Side-chain changes in a minibinder against PqqD

The binder covered a run of β-strands and the neighboring helices on the putative coenzyme PQQ synthesis protein D (PqqD) of Desulfamplus magnetovallimortis. All structures here were computed, so every binding effect is a prediction rather than a measurement.

Target: MREKLGKKLCINNDLTWRDLNGELVVLNSKNGDYHMFNEVGRLIWLALVDNQNTSDIATSITESFEVDFDHALKDVQNFVHDIAQRGLLK

Starting binder, 80 residues: PSEEIRRRAEEISREYIPKMREAQKRGDEKEVDRLIKEMAHALARAAGLDPDRGYGYGGQSIPFYDPEYVEAFARILAQQ

Computed backbone of the complex, before any changes:
Amino acid sequence: MREKLGKKLCINNDLTWRDLNGELVVLNSKNGDYHMFNEVGRLIWLALVDNQNTSDIATSITESFEVDFDHALKDVQNFVHDIAQRGLLK
Amino acid sequence: PSEEIRRRAEEISREYIPKMREAQKRGDEKEVDRLIKEMAHALARAAGLDPDRGYGYGGQSIPFYDPEYVEAFARILAQQ
Repeated sequence: MREKLGKKLCINNDLTWRDLNGELVVLNSKNGDYHMFNEVGRLIWLALVDNQNTSDIATSITESFEVDFDHALKDVQNFVHDIAQRGLLK
Repeated sequence: PSEEIRRRAEEISREYIPKMREAQKRGDEKEVDRLIKEMAHALARAAGLDPDRGYGYGGQSIPFYDPEYVEAFARILAQQ
């Protein structure tokens, strides 16, 4: 799987996750790895599950946190890169 | 992960997963969520990770090593 800015991103179907109302936990039931996301990571994850693109996600971050769009976009891109490296994307 | 981290992760899972199941049986979803967060933080600390770094710089992968507890945890997470 190859990740690019602007490509539609898909969460791996083998994951079980639960919204903890401020944090989010993801379990890969195939290998037993789990991931814990803070409030910003939770927002990005839920938006990816909802098939939002990185630009729209960055906008949502600027609405919830005191950061500008360029900063938010970089954070989204870093998050996507990290979860791709962990096998959480298709 | 070292054998020590693996052993501690098994001990933590063995403590928390039964508590989560009991809370679910009595319908106490707030306690289930509290226990999930508490276990995740304990596992992160046992692995030498900072649970408060969040998505982390990309969140942190911490292996479960007991397959029975992995499946049990998956069922707990899915039951919202």

The binder's second and third helices lay across target R18, L20, V25 and L27, while its short strand paired with the target's backbone at Y34. Each mutant was built on and compared with the reference, the best design up to that point. Residues belong to the binder unless marked as the target's.

The A40F/I62V/P67E mutant showed improved predicted binding. In the second helix, A40 had touched only target Y34, whereas the phenylalanine also reached target M36, plausibly covering more nonpolar surface. V62 kept the strand pairing with target Y34, E67 made no lasting contact, and Q60 gained a backbone hydrogen bond to target M36. No change was tested alone, and all three entered the reference.

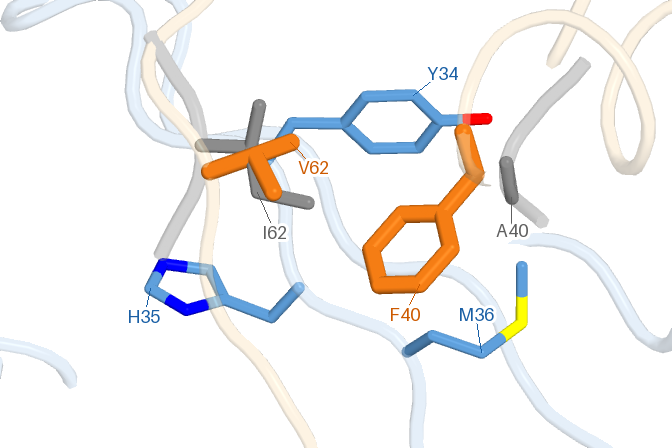
A40F and I62V by target Y34, H35 and M36, with old side chains gray, new ones orange and target residues blue. In every panel, a dashed line is a polar contact in that particular model; the discussion ignores those that don't recur across predictions.

G59I/Q60E was favorable for binding in the model. In the strand, G59 had offered only a backbone hydrogen bond to target R86. Isoleucine instead lay against target F37, F79, D82 and R86, while E60 preserved the backbone pairing with target M36. A strand-favoring hydrophobic side chain beside two aromatic rings seemed the likelier source of the gain. Both changes were carried forward.

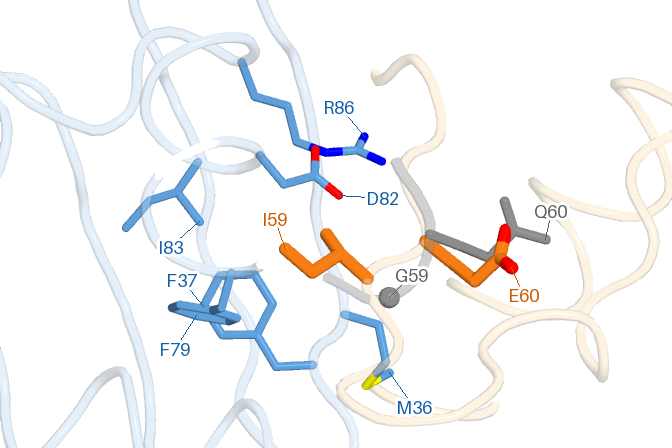
G59I and Q60E among target M36, F37, F79, D82, I83 and R86.

My read on D33F/K37R/I59T/S61P was a large loss in predicted affinity. The model could not place this binder reliably, so its contacts were unknown. In the reference, D33 formed a salt bridge with target R18, and S61 hydrogen-bonded to target H35 and R86. Phenylalanine carries no charge, and proline tends to disrupt strands, so either could have contributed.

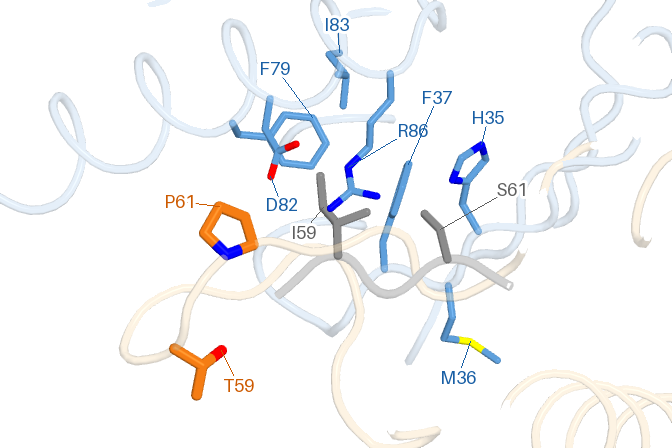
I59T and S61P laid onto the reference pose, near target H35, F37, F79 and R86.

For modeled binding, Y57R/E60M/L77R/Q80E was very harmful. The loop residue Y57 had spread over target D75, N78, F79 and D82. Arginine kept the contact with target N78 and formed a salt bridge with target D82, but covered less. In the third helix, R77 left target V25 and L27 for target T16 and W17, and E80 lost its hold on target R18. The new salt bridge apparently could not repay the lost packing.

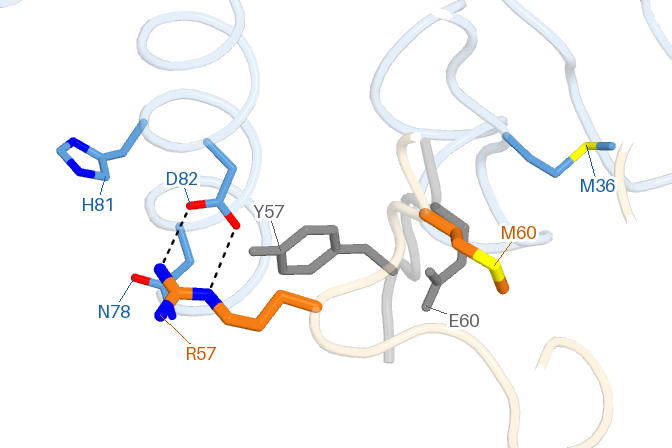
Y57R and E60M near target M36, N78, H81 and D82, with the old binder laid onto the new pose.

The predicted effect of G58F/I59D/F73I/A78N was strongly unfavorable. F58 touched target M36 but lacked the glycine's backbone bond to target N38. D59 abandoned the site at target F37 and F79, where a carboxylate would be poorly suited to the aromatic rings and nearby target D82. I73 kept target L27 but lost target Y34.

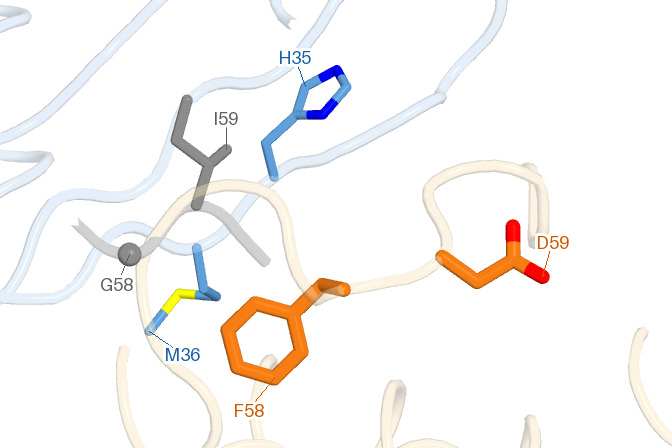
I59D and G58F near target H35 and M36, with the old binder laid onto the new pose.

Per the model, R7K/L77F probably lowered affinity sharply. Position 7 stayed off the interface. F77 retained leucine's contacts with target R18, V25 and L27 and added target T16, W17 and Y34. However, I36 lost its contacts with target V25 and Y34, and K37 lost its salt bridge to target E23. The ring may have gained its contacts by displacing the second helix.

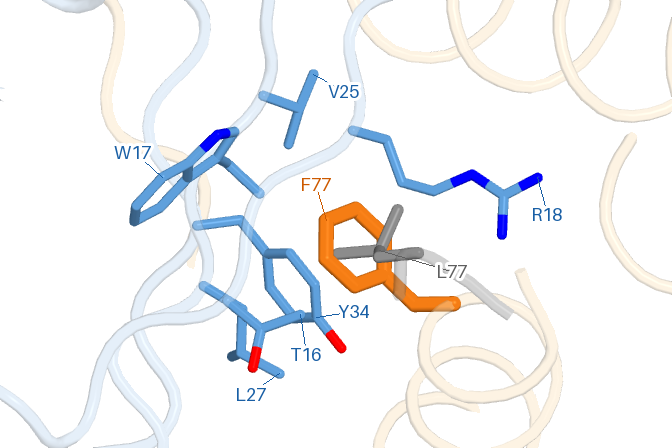
L77F among target T16, W17, R18, V25, L27 and Y34.

The G56Y/Y57T/F64N/Q80W mutant showed greatly reduced predicted binding, with no dependable placement on the target. G56 had bonded to target N38 through its backbone, Y57 had covered a target helix, and F64 had paired with target G32. Removing two aromatic rings and a flexible glycine could have upset both ends of the strand.

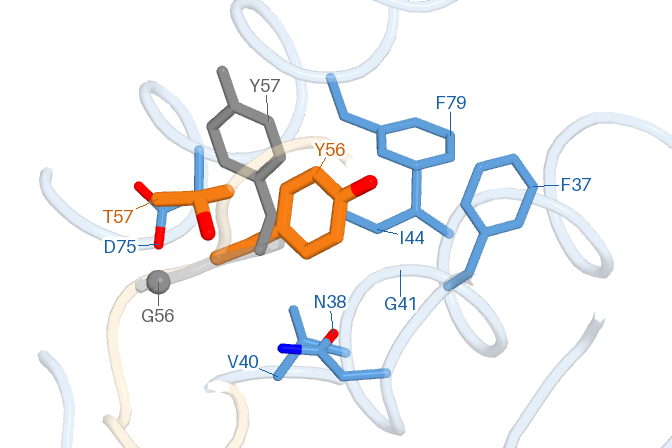
Y57T and G56Y near target F37, N38, V40, G41, I44, D75 and F79.

I36S/F40S/E60Y/S61V was computed to be highly unfavorable for binding. I36 and F40 had together covered target R18, L20, V25, Y34, H35 and M36, of which the serines reached only target L20 and M36. V61 still touched target H35 and R86 but could not hydrogen-bond through its side chain. An extra contact from Y60 to target M36 seemed little compensation for the stripped helix face.

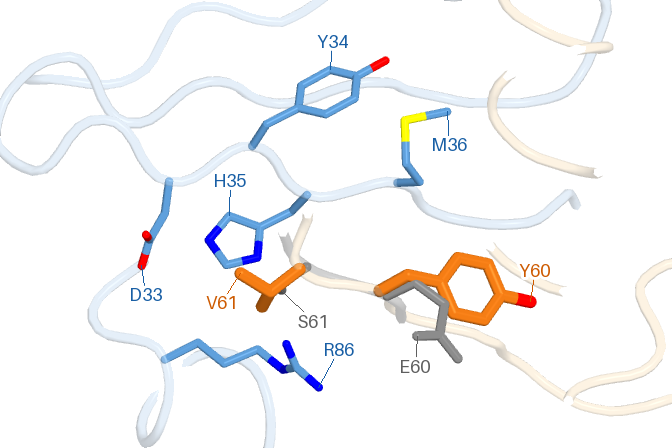
S61V and E60Y beside target D33, Y34, H35, M36 and R86.

I read V32I/K37I/L43W/I59Y as a steep drop in predicted affinity. I37 kept target L20 but gave up the salt bridge to target E23. W43 only grazed target Y34, which leucine had rested against, and Y59 left the site at target F37 and F79. Both rings may have been too bulky for the spaces they inherited.

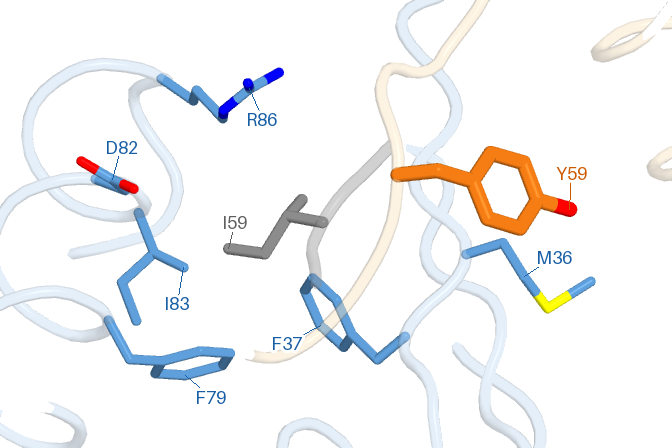
I59Y with target M36, F37, F79, D82, I83 and R86.

For predicted binding, D33E/Y57Q/I76E was severely harmful, and the complex could not be modeled with confidence. D33E retained the charge facing target R18, and I76 had bonded to that arginine through its backbone. Losing the broad tyrosine contact at 57 was a plausible cause, though not an isolated one.

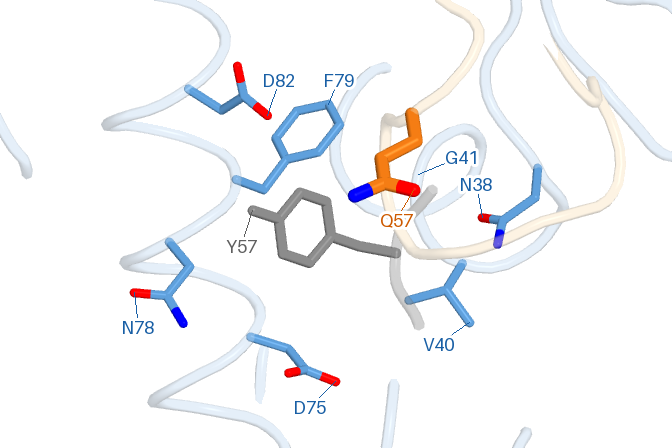
Y57Q laid onto the reference pose, near target V40, D75, N78, F79 and D82.

The computed effect of D50E/P63R/V70L/F73V was favorable. P63 had merely brushed target G32, whereas arginine formed a salt bridge with target D33 at the strand's end. In the third helix, L70 added target G32 to valine's contacts with target L27 and S29, and the smaller V73 still reached target L27 and Y34. E50 stayed clear of the target. Charge pairing and a better helix fit could each have helped, and all four changes joined the reference.

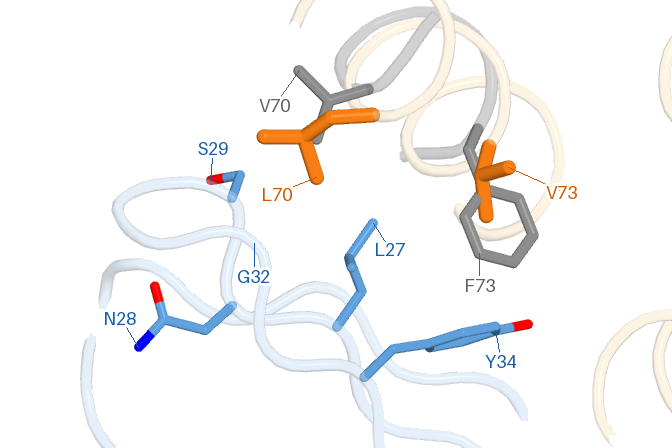
V70L and F73V against target L27, N28, S29, G32 and Y34.

According to the model, F40L/G56I/F64L/I76Q probably cut affinity substantially. I56 found new contacts with target V40, I61, V67 and D75, but lost glycine's bond to target N38. L40 traded target H35 for target V25, and L64 no longer reached target L27. E29 and I36 also let go of target R18, suggesting that the loop's new contacts came with a poorer fit elsewhere.

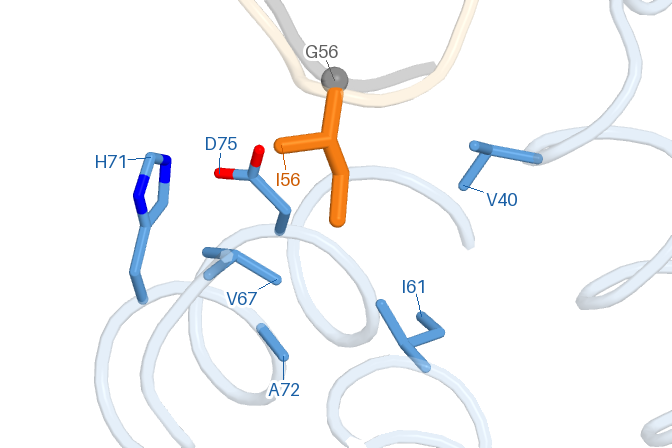
G56I among target V40, I61, V67, H71, A72 and D75.

The I36W/I59L/E60K mutant showed much weaker predicted binding, and its position on the target was unresolved. Tryptophan may have crowded the space I36 occupied against target R18, L20 and V25. Leucine at 59 kept the hydrophobicity but changed the branching, and K60 reversed a charge. Without reliable contacts, these explanations could not be separated.

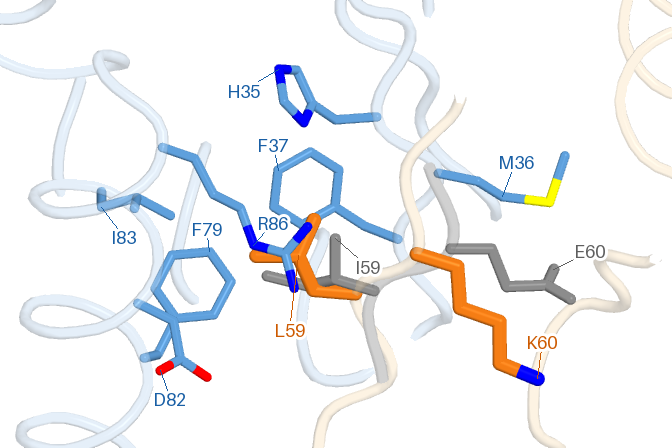
I59L and E60K near target H35, M36, F37, F79, D82, I83 and R86.

V62Q/L77F was unfavorable for modeled binding. Q62 preserved the strand pairing and added a hydrogen bond to target Y34. F77 again extended to target T16 and W17, and I36 again lost target V25. The repeat strengthened the inference that a ring at 77 disturbed neighboring contacts.

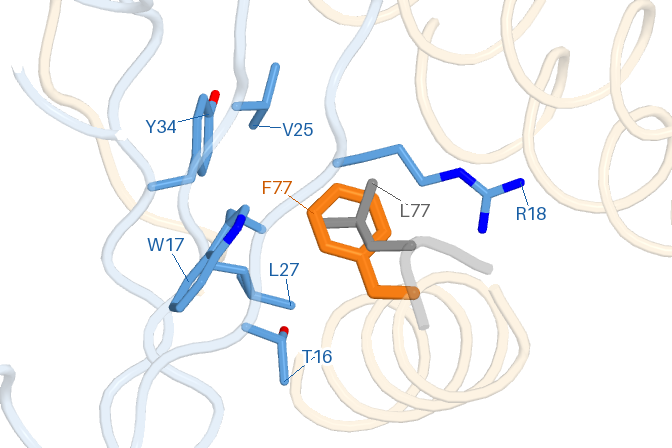
L77F beside target T16, W17, R18, V25, L27 and Y34.

My reading of L43I/L70G was a major loss in predicted affinity. I43 no longer reached target Y34. G70 made a backbone bond to that tyrosine but surrendered leucine's contacts with target L27, S29 and G32. Glycine could also have loosened the third helix.

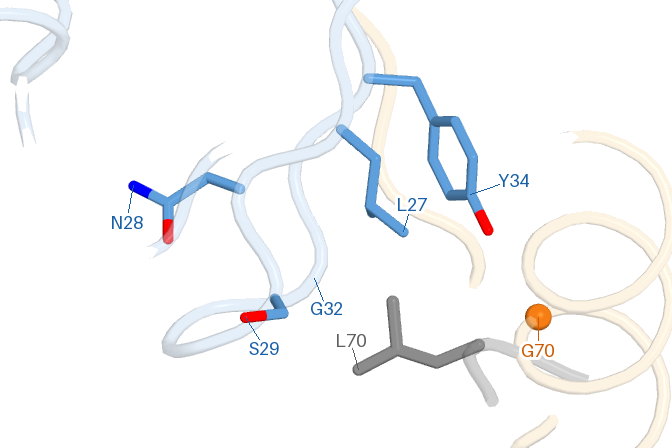
L70G near target L27, N28, S29, G32 and Y34.

For binding as modeled, I59Q/L70A/V73F was very damaging. Q59 made only a backbone bond to target R86, as the original glycine had, leaving target F37 and F79 without this partner. A70 scarcely reached target L27 and G32, and the restored F73 touched the same residues as valine. Lost hydrophobic contact at 59 and 70 was the likeliest explanation.

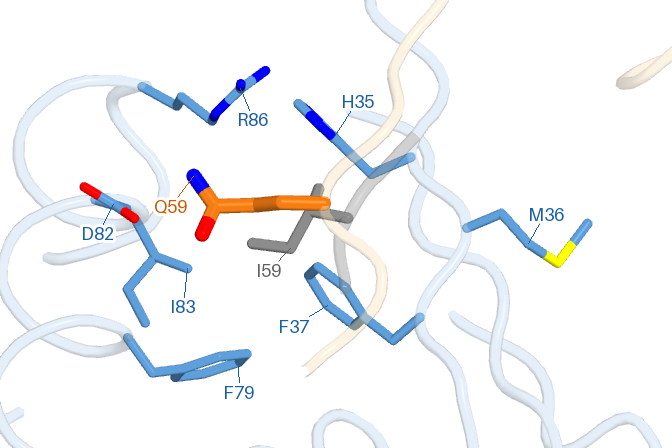
I59Q near target H35, M36, F37, F79, D82, I83 and R86.

The best design combined A40F/I62V/P67E, G59I/Q60E and D50E/P63R/V70L/F73V. It was predicted to bind far better than the starting binder, with a confidently modeled interface.

Final binder: PSEEIRRRAEEISREYIPKMREAQKRGDEKEVDRLIKEMFHALARAAGLEPDRGYGYGIESVRFYDEEYLEAVARILAQQ

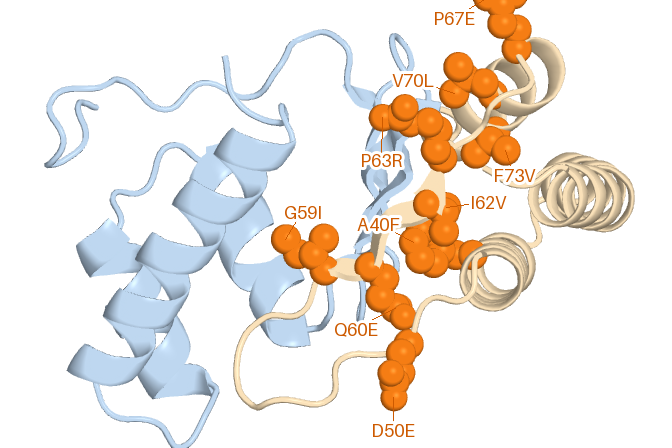
The whole final complex, with the target pale blue, the binder pale orange and side chains that differ from the start as orange spheres.

Since changes always came in groups, preferences at single positions remained inferences. The predictions favored a binder whose backbone paired with target G32, Y34, M36 and N38, with glycines at 56 and 58. Along that stretch they favored tyrosine at 57 against the target helix, isoleucine at 59 against target F37 and F79, a small hydrogen-bonding serine at 61, and hydrophobic V62 and F64 beside target Y34.

On the helices, they favored F40 over target Y34 and M36, with aliphatic side chains at 36, 43, 70, 73 and 77 covering target L20, V25, L27 and Y34. Complementary charges lined the edge: E29 and D33 for target R18, K37 for target E23, and R63 for target D33. The predictions argued against shrinking these hydrophobic contacts or making them polar, putting proline in the middle of the strand, and placing larger rings at 36, 43, 59 or 77, even when a ring touched more of the target.